The target is the addiction module toxin RelE from Bifidobacterium eulemuris.

Target sequence: MVEVRFTPEFSADLARLSRWRVDYAREVRDVVADFLATDGCVPDSYGPHVLNKPGGCYNGCVEFHMGDDDVLVLYWRGRGFVRMVRICSHAELSACRFGVEWPRGDSANK

Starting minibinder sequence: GAEELIRKLREARKAGNIEEMVKAAKELKAYYKRRGRLDEFLSFIASFLFEPDSKVTDEEFEAVLKVIQ

In silico complex, binder last:
Amino acid sequence: MVEVRFTPEFSADLARLSRWRVDYAREVRDVVADFLATDGCVPDSYGPHVLNKPGGCYNGCVEFHMGDDDVLVLYWRGRGFVRMVRICSHAELSACRFGVEWPRGDSANK
Amino acid sequence: GAEELIRKLREARKAGNIEEMVKAAKELKAYYKRRGRLDEFLSFIASFLFEPDSKVTDEEFEAVLKVIQ
């Protein structure tokens, strides 16, 4: 058992994700329960890696991705715990700017 | 305070009572928001949804996420 902690930003990200794709929000719940809370990490199929870009936000967090859509999940690996940090798109992470709604990759969204 | 609302929320989860769960979550959000402490609600409510020993159903999970909005 690994303690899992949550940032306020993660909760808001989960809610905005669920407004766009509730199936991804449910998958996040399952990944946390099946892997992060038990093993403190995720399987290689999720593509996990440590963020370490100079000047980047969230350096030191582990990033992994959901499915084929641009959904990144960030967590911090602590001593005896993990902290869920953010759920965002690549564009948001690169810009270090996070909106109130899930970002769409298209030019038109009414 | 908040402790009593958290107890109500956990009891509603034990009972499988989605209506009471949503009501308690809304009251807890309002309690923290009124005091300028919404971040504490957000951190807590995620921990509640992900508690490994007391899993919520898909319907409960989705309903509580709507309260966060």

Nothing here was measured in an experiment, and all structures and effects on binding are computational predictions.

What does S47A/E62Y/L65R do to the starting design? It is predicted to destabilize the complex severely. In the starting design, Ser47 in the binder's third helix rests against the target's Phe6. In its fourth helix, Glu62 touches the target's Val22 and forms a salt bridge with Arg26, while Leu65 meets the target's Leu14. The variant cannot be placed reliably, so its contacts are unknown. Losing a salt bridge and putting a charge beside a hydrophobic residue could both be costly, but their effects cannot be separated. The starting design remains the best design so far.

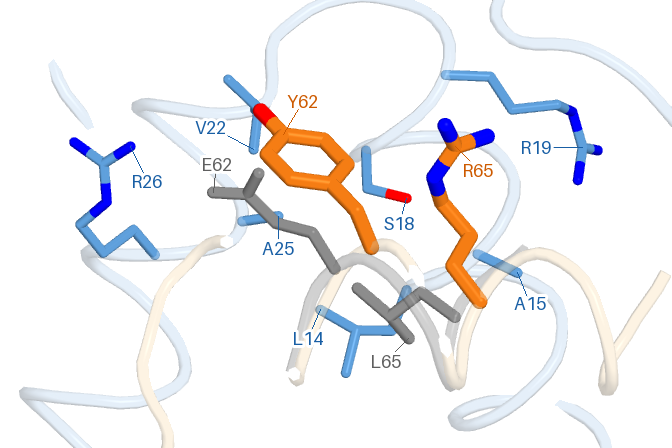
L65R and E62Y near the target's Leu14, Val22 and Arg26, with old side chains in gray, new ones in orange and target residues in blue. Dashes in these pictures mark polar contacts in a single prediction; a bond that most other predictions lack is treated as absent in the text.

How does D58E/L65F/Q69K compare with the starting design? Binding is predicted to weaken greatly. The binder's Asp58, in the fourth helix, originally lies against the target's Arg26 and pairs with Arg29, and the terminal Gln69 leans on the target's Arg19. Glutamate keeps the charge at 58 but lengthens its reach, phenylalanine adds bulk at 65, and lysine brings a positive charge toward an arginine. With no trustworthy model of this complex, any of these could be responsible. None is kept.

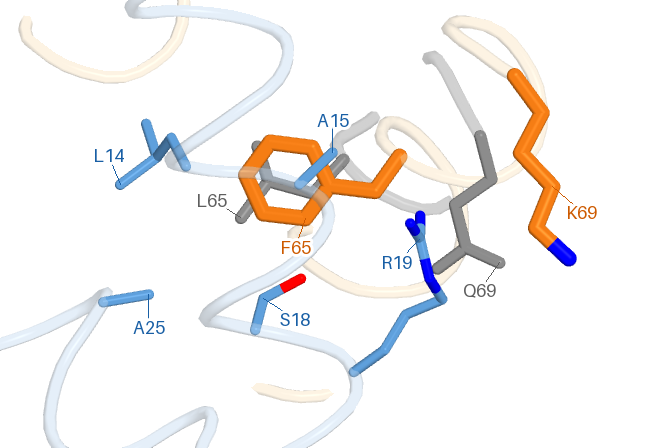
L65F and Q69K beside the target's Leu14, Ala15, Ser18 and Arg19.

What follows from F50L/D58G/Q69D? This combination is predicted to destabilize the complex by a wide margin. Phe50, in the binder's third helix, sits in a largely hydrophobic pocket formed by the target's Phe6, Phe10, Leu14, Val28, Arg29 and Val32. The shorter leucine reaches only Phe6, Leu14 and Arg29. Gly58 gives up the salt bridge to Arg29 and just grazes Arg26, and the binder's Phe61 loses touch with Leu14. Asp69 does gain a salt bridge to the target's Arg19, and the binder's Val56 a backbone hydrogen bond to Arg29, but these apparently cannot offset the losses. The starting design stands.

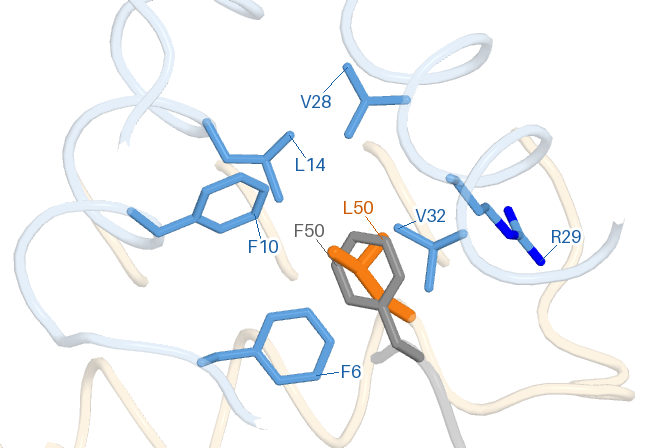
F50L among the target's Phe6, Phe10, Leu14, Val28, Arg29 and Val32.

What is the effect of L42F, in the binder's third helix? The mutation is predicted to weaken binding sharply. Leu42 lies against the target's Pro8 and Ser11, with a backbone hydrogen bond to Ser11. Phenylalanine keeps the Pro8 contact and the hydrogen bond but no longer nestles against Ser11, and the binder's Phe61 again leaves the target's Leu14. These modest changes do not explain so large an effect, although a rigid ring may be awkward to accommodate here. Leu42 stays.

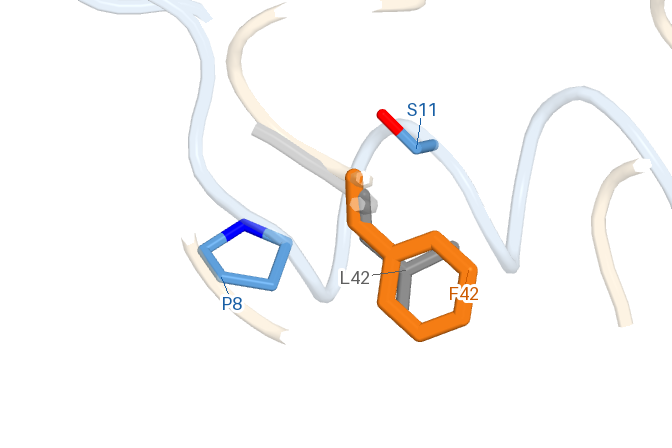
L42F next to the target's Pro8 and Ser11.

How does the design respond to F50Y, which adds a hydroxyl to the ring? The tyrosine is predicted to destabilize the complex. It still touches the target's Phe6, Arg29 and Val32, but loses the contacts that phenylalanine makes with Phe10, Leu14 and Val28. A buried hydroxyl needs both room and a hydrogen-bonding partner, and this pocket probably offers neither, so the ring sits less snugly. The mutation is dropped.

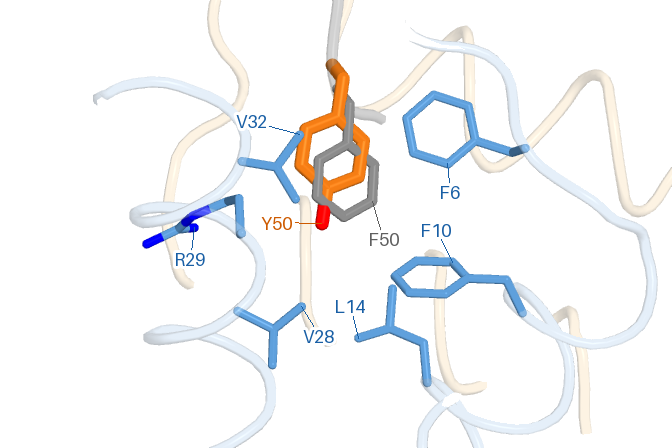
F50Y with the target's Phe6, Phe10, Leu14, Val28, Arg29 and Val32.

What happens with D39N, which removes a charge from the binder's third helix? Predicted binding is essentially unchanged. Aspartate and asparagine are similar in shape, and both rest on the target's Pro8. Proline has no charge to pair with, so the carboxylate seems to contribute little. The starting design is still the best design so far.

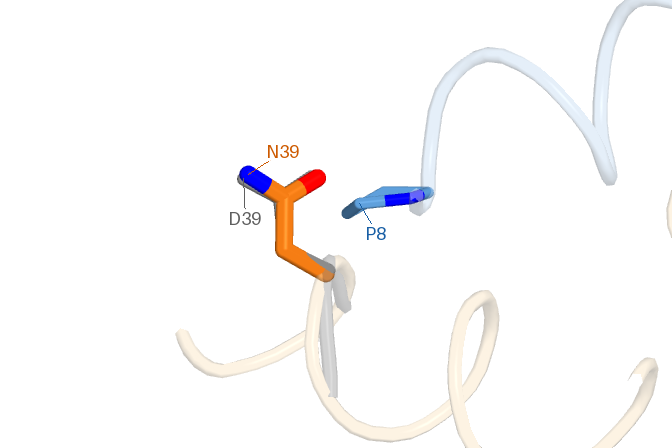
D39N beside the target's Pro8.

What does F61D, in the binder's fourth helix, do? A large loss of stability is predicted for the complex. Phe61 spreads across the target's Leu14, Ala25, Arg26 and Arg29, whereas the aspartate variant has no dependable bound arrangement. An acid might look suited to a site flanked by arginines, but arginine also has a hydrocarbon stem that a ring can lie against. The likely lesson is that this spot needs broad nonpolar cover, which a short, charged side chain cannot give. Phe61 is retained.

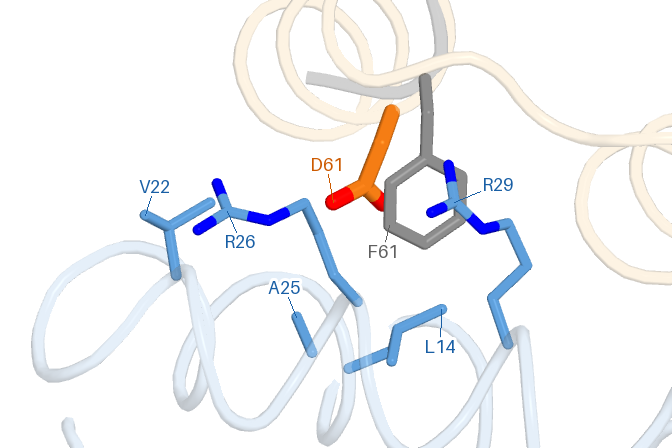
F61D, with the variant laid onto the earlier design's pose, near the target's Leu14, Ala25, Arg26 and Arg29.

How does D39F/V56Y/L65M fare? Together, these mutations are predicted to weaken binding substantially. Phe39 keeps the contact with the target's Pro8. Val56, in the loop between the binder's third and fourth helices, only brushes the target's Arg29, while Tyr56 makes a backbone hydrogen bond to it. Met65 touches the target's Ala15 as well as Leu14. New salt bridges also join the binder's Lys55 to Asp30 and its Asp58 to Arg26. The contacts do not account for the outcome, and they show that a busier interface need not be a more favorable one. The variant is set aside.

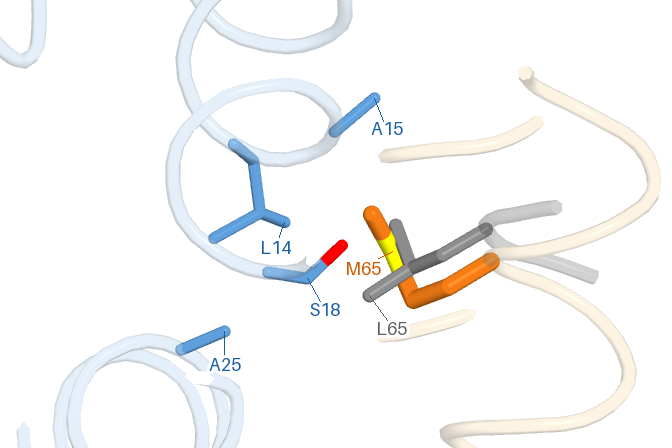
L65M near the target's Leu14, Ala15, Ser18 and Ala25.

What comes of D39L, which puts a hydrophobic side chain in place of the acid? The complex is predicted to be about as stable as before. Leu39 meets the target's Pro8 just as aspartate does. The binder's Ser43 loses its hydrogen bond to the backbone of the target's Phe6, and Phe50 slips away from Val28, with no evident net cost. Since aspartate, asparagine and leucine perform alike, position 39 appears fairly indifferent to polarity. The design keeps Asp39.

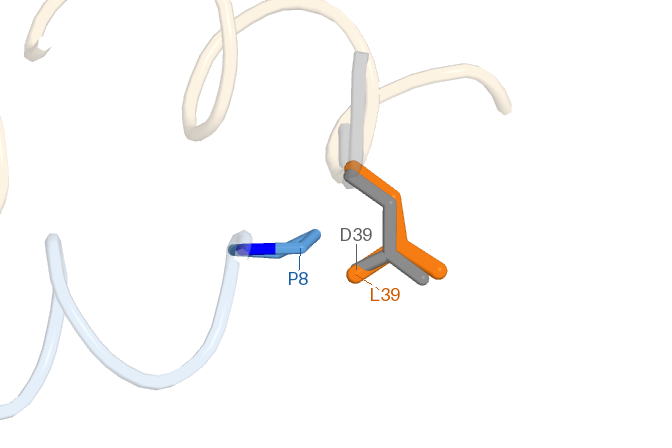
D39L beside the target's Pro8.

And what about L42K? It is predicted to leave binding much as it is. Lys42 holds on to the target's Pro8 and the backbone hydrogen bond with Ser11, while its other contact with Ser11 lapses, as does the one between the binder's Phe50 and the target's Val28. L42F gives up that same Ser11 contact, so this loss alone is unlikely to explain its penalty. Lysine's flexible hydrocarbon stem may stand in for leucine where a ring cannot. The starting design remains in place.

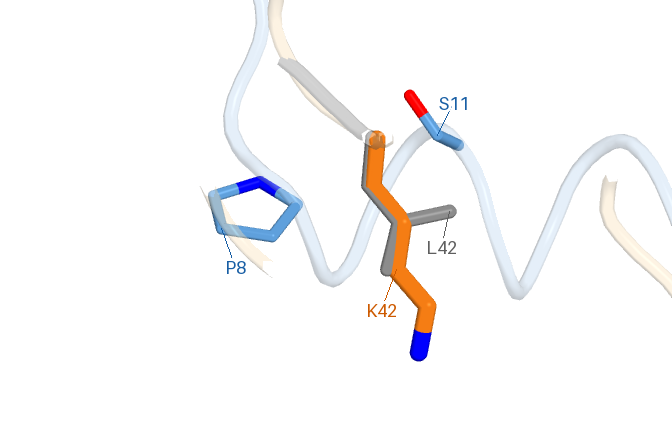
L42K next to the target's Pro8 and Ser11.

What is the result of F50W/P52H/D58E? The complex is predicted to be strongly destabilized. These mutations replace the binder's Phe50 in the hydrophobic pocket, its loop residue Pro52 against the target's Met1, and its Asp58 beside Arg26 and Arg29. No reliable placement emerges for the variant. Tryptophan may be too large for a pocket that already disfavors tyrosine, but histidine also removes a constraint on the loop and glutamate moves a charge, so the cause stays open. All three are discarded.

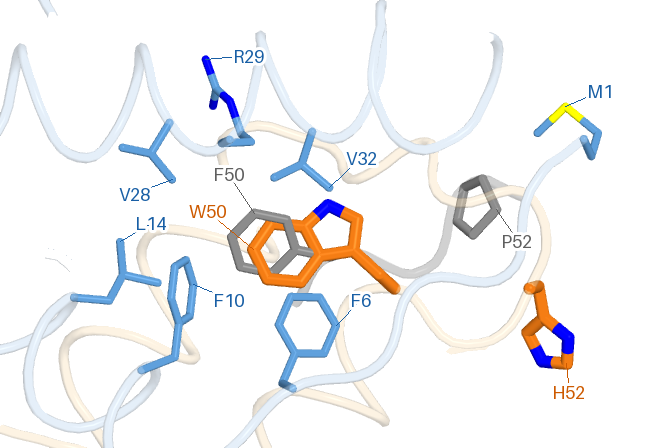
F50W and P52H near the target's Met1, Phe6, Phe10, Leu14 and Val32.

How does E62S affect the design? Serine here is predicted to weaken binding. The binder's Glu62 is long enough to lie against the target's Val22 while forming a salt bridge with Arg26. Ser62 manages a hydrogen bond to Arg26 but no longer reaches Val22. A short, neutral side chain seems to replace only part of what glutamate supplies in charge and surface, and Glu62 stays.

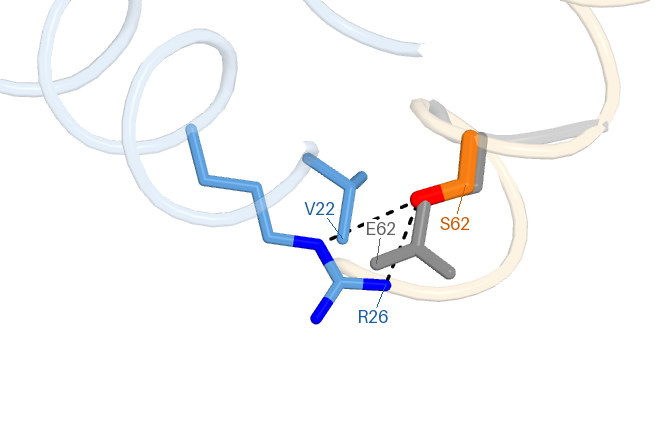
E62S with the target's Val22 and Arg26.

What does L65F do on its own? It is predicted to destabilize the complex drastically. The binder's Leu65 fits against the target's Leu14, but with phenylalanine the bound position becomes too uncertain to describe. Both residues are hydrophobic, so size or shape is the probable difficulty. This mutation could by itself explain the result for D58E/L65F/Q69K, though that does not show the other two to be harmless. Leu65 is kept.

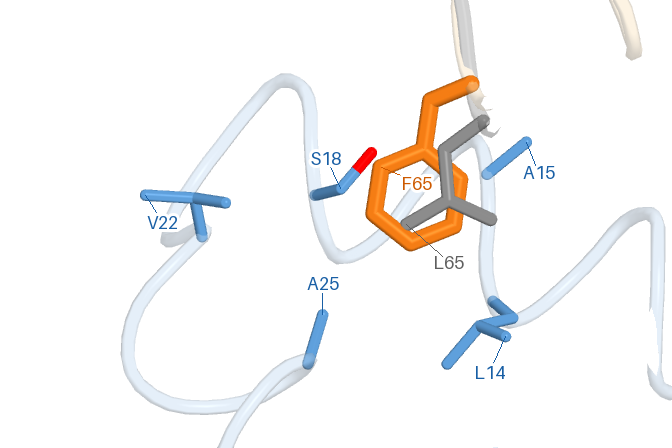
L65F near the target's Leu14, Ala15, Ser18, Val22 and Ala25.

What does F50M bring? Methionine is predicted to strengthen binding. It preserves phenylalanine's contacts with the target's Phe6, Phe10, Leu14, Arg29 and Val32, giving up only Val28. Nearby, the binder's Pro52 now reaches the target's Ala33 and Ala37, and its Asp58 adds a salt bridge to Arg26. Methionine is longer than leucine, less polar than tyrosine and more pliable than any of the rings, so it may fill the pocket while letting the neighboring loop settle closer. This variant becomes the best design so far.

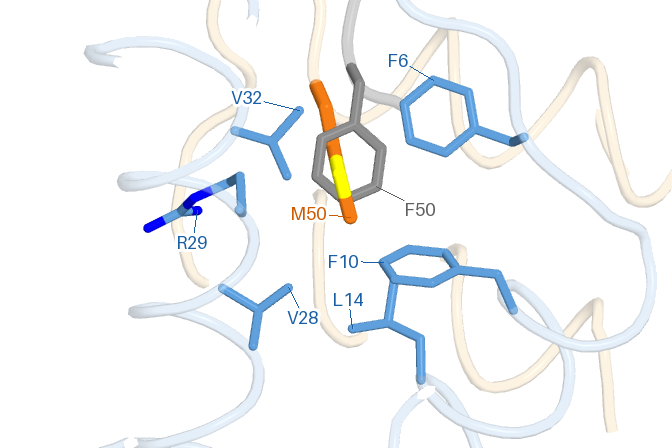
F50M among the target's Phe6, Phe10, Leu14, Val28, Arg29 and Val32.

With Met50 in place, what is the effect of V56L/I68L/Q69N? The combination is predicted to stabilize the complex. Where the binder's Val56 only skims the target's Arg29, Leu56 makes a backbone hydrogen bond to it. In the fourth helix, Leu68 keeps isoleucine's contact with the target's Ala15 and extends to Ser11. Asn69 stays against the target's Arg19 and adds a hydrogen bond. Elsewhere, the binder's Met50 reaches Val28 and its Lys55 touches Ala33 and pairs with Asp30, while its Phe61 parts from Leu14.

No single mutation can be credited, particularly as the same backbone hydrogen bond to Arg29 appears in variants predicted to bind far more weakly. All three are carried forward with F50M as the best design so far.

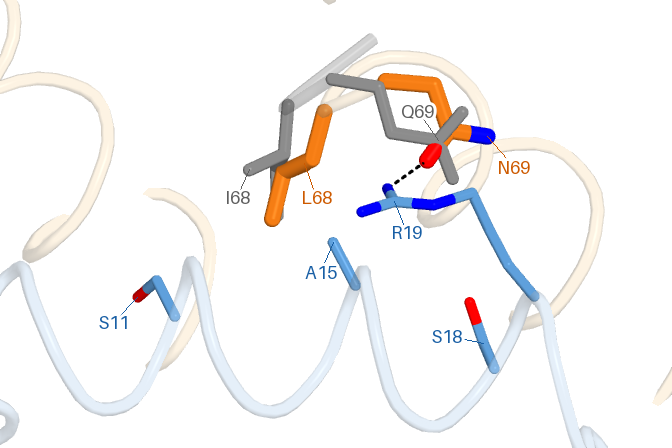
Q69N and I68L near the target's Ser11, Ala15, Ser18 and Arg19.

How does P52I, in the binder's loop, compare with that design? Binding is predicted to weaken. Pro52 touches the target's Met1, Ala33 and Ala37. Isoleucine keeps Met1 and Ala33 but misses Ala37, and the binder's Met50 loses Val28. Proline restricts the backbone, so it may hold the loop in a shape that suits this surface, something a hydrophobic side chain alone would not do. Pro52 is retained.

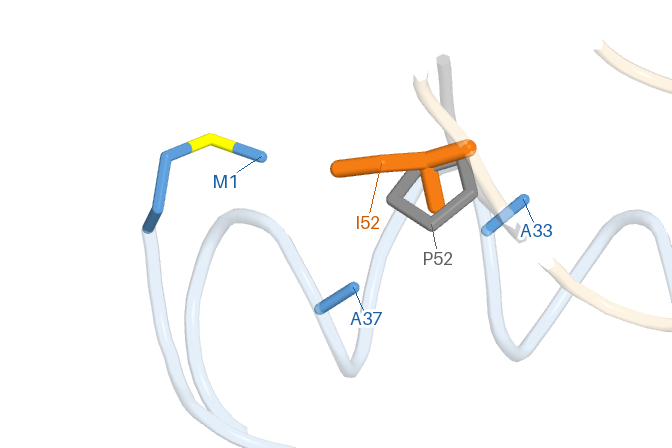
P52I with the target's Met1, Ala33 and Ala37.

The best design overall carries F50M/V56L/I68L/Q69N. It is predicted to bind much more strongly than the starting design, and its interface is modelled with confidence.

Final sequence: GAEELIRKLREARKAGNIEEMVKAAKELKAYYKRRGRLDEFLSFIASFLMEPDSKLTDEEFEAVLKVLN

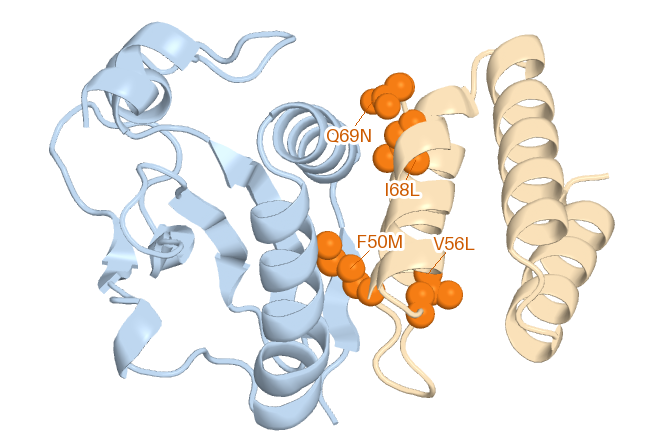
The whole final complex, with the target in pale blue, the binder in pale orange and the side chains that differ from the start as orange spheres.

For this target, the predictions favor a closely fitted hydrophobic core at binder positions 50, 61 and 65. Flexible methionine does best at 50, in the pocket lined by the target's Phe6, Phe10, Leu14, Val28 and Val32. Phenylalanine at 61 covers the target's Ala25, Arg26 and Arg29, and leucine at 65 fits against its Leu14 and Ser18.

Around this core, the favored design sets the acidic Asp58 and Glu62 opposite the target's arginines, and Lys55 opposite its Asp30 and Asp34. Proline is preferred to isoleucine at 52, and Leu56, Leu68 and Asn69 are supported as a group. Position 39 tolerates asparagine or leucine, and position 42 lysine, without predicted gain. The predictions argue against phenylalanine at 42 or 65, tyrosine at 50, aspartate at 61 and serine at 62.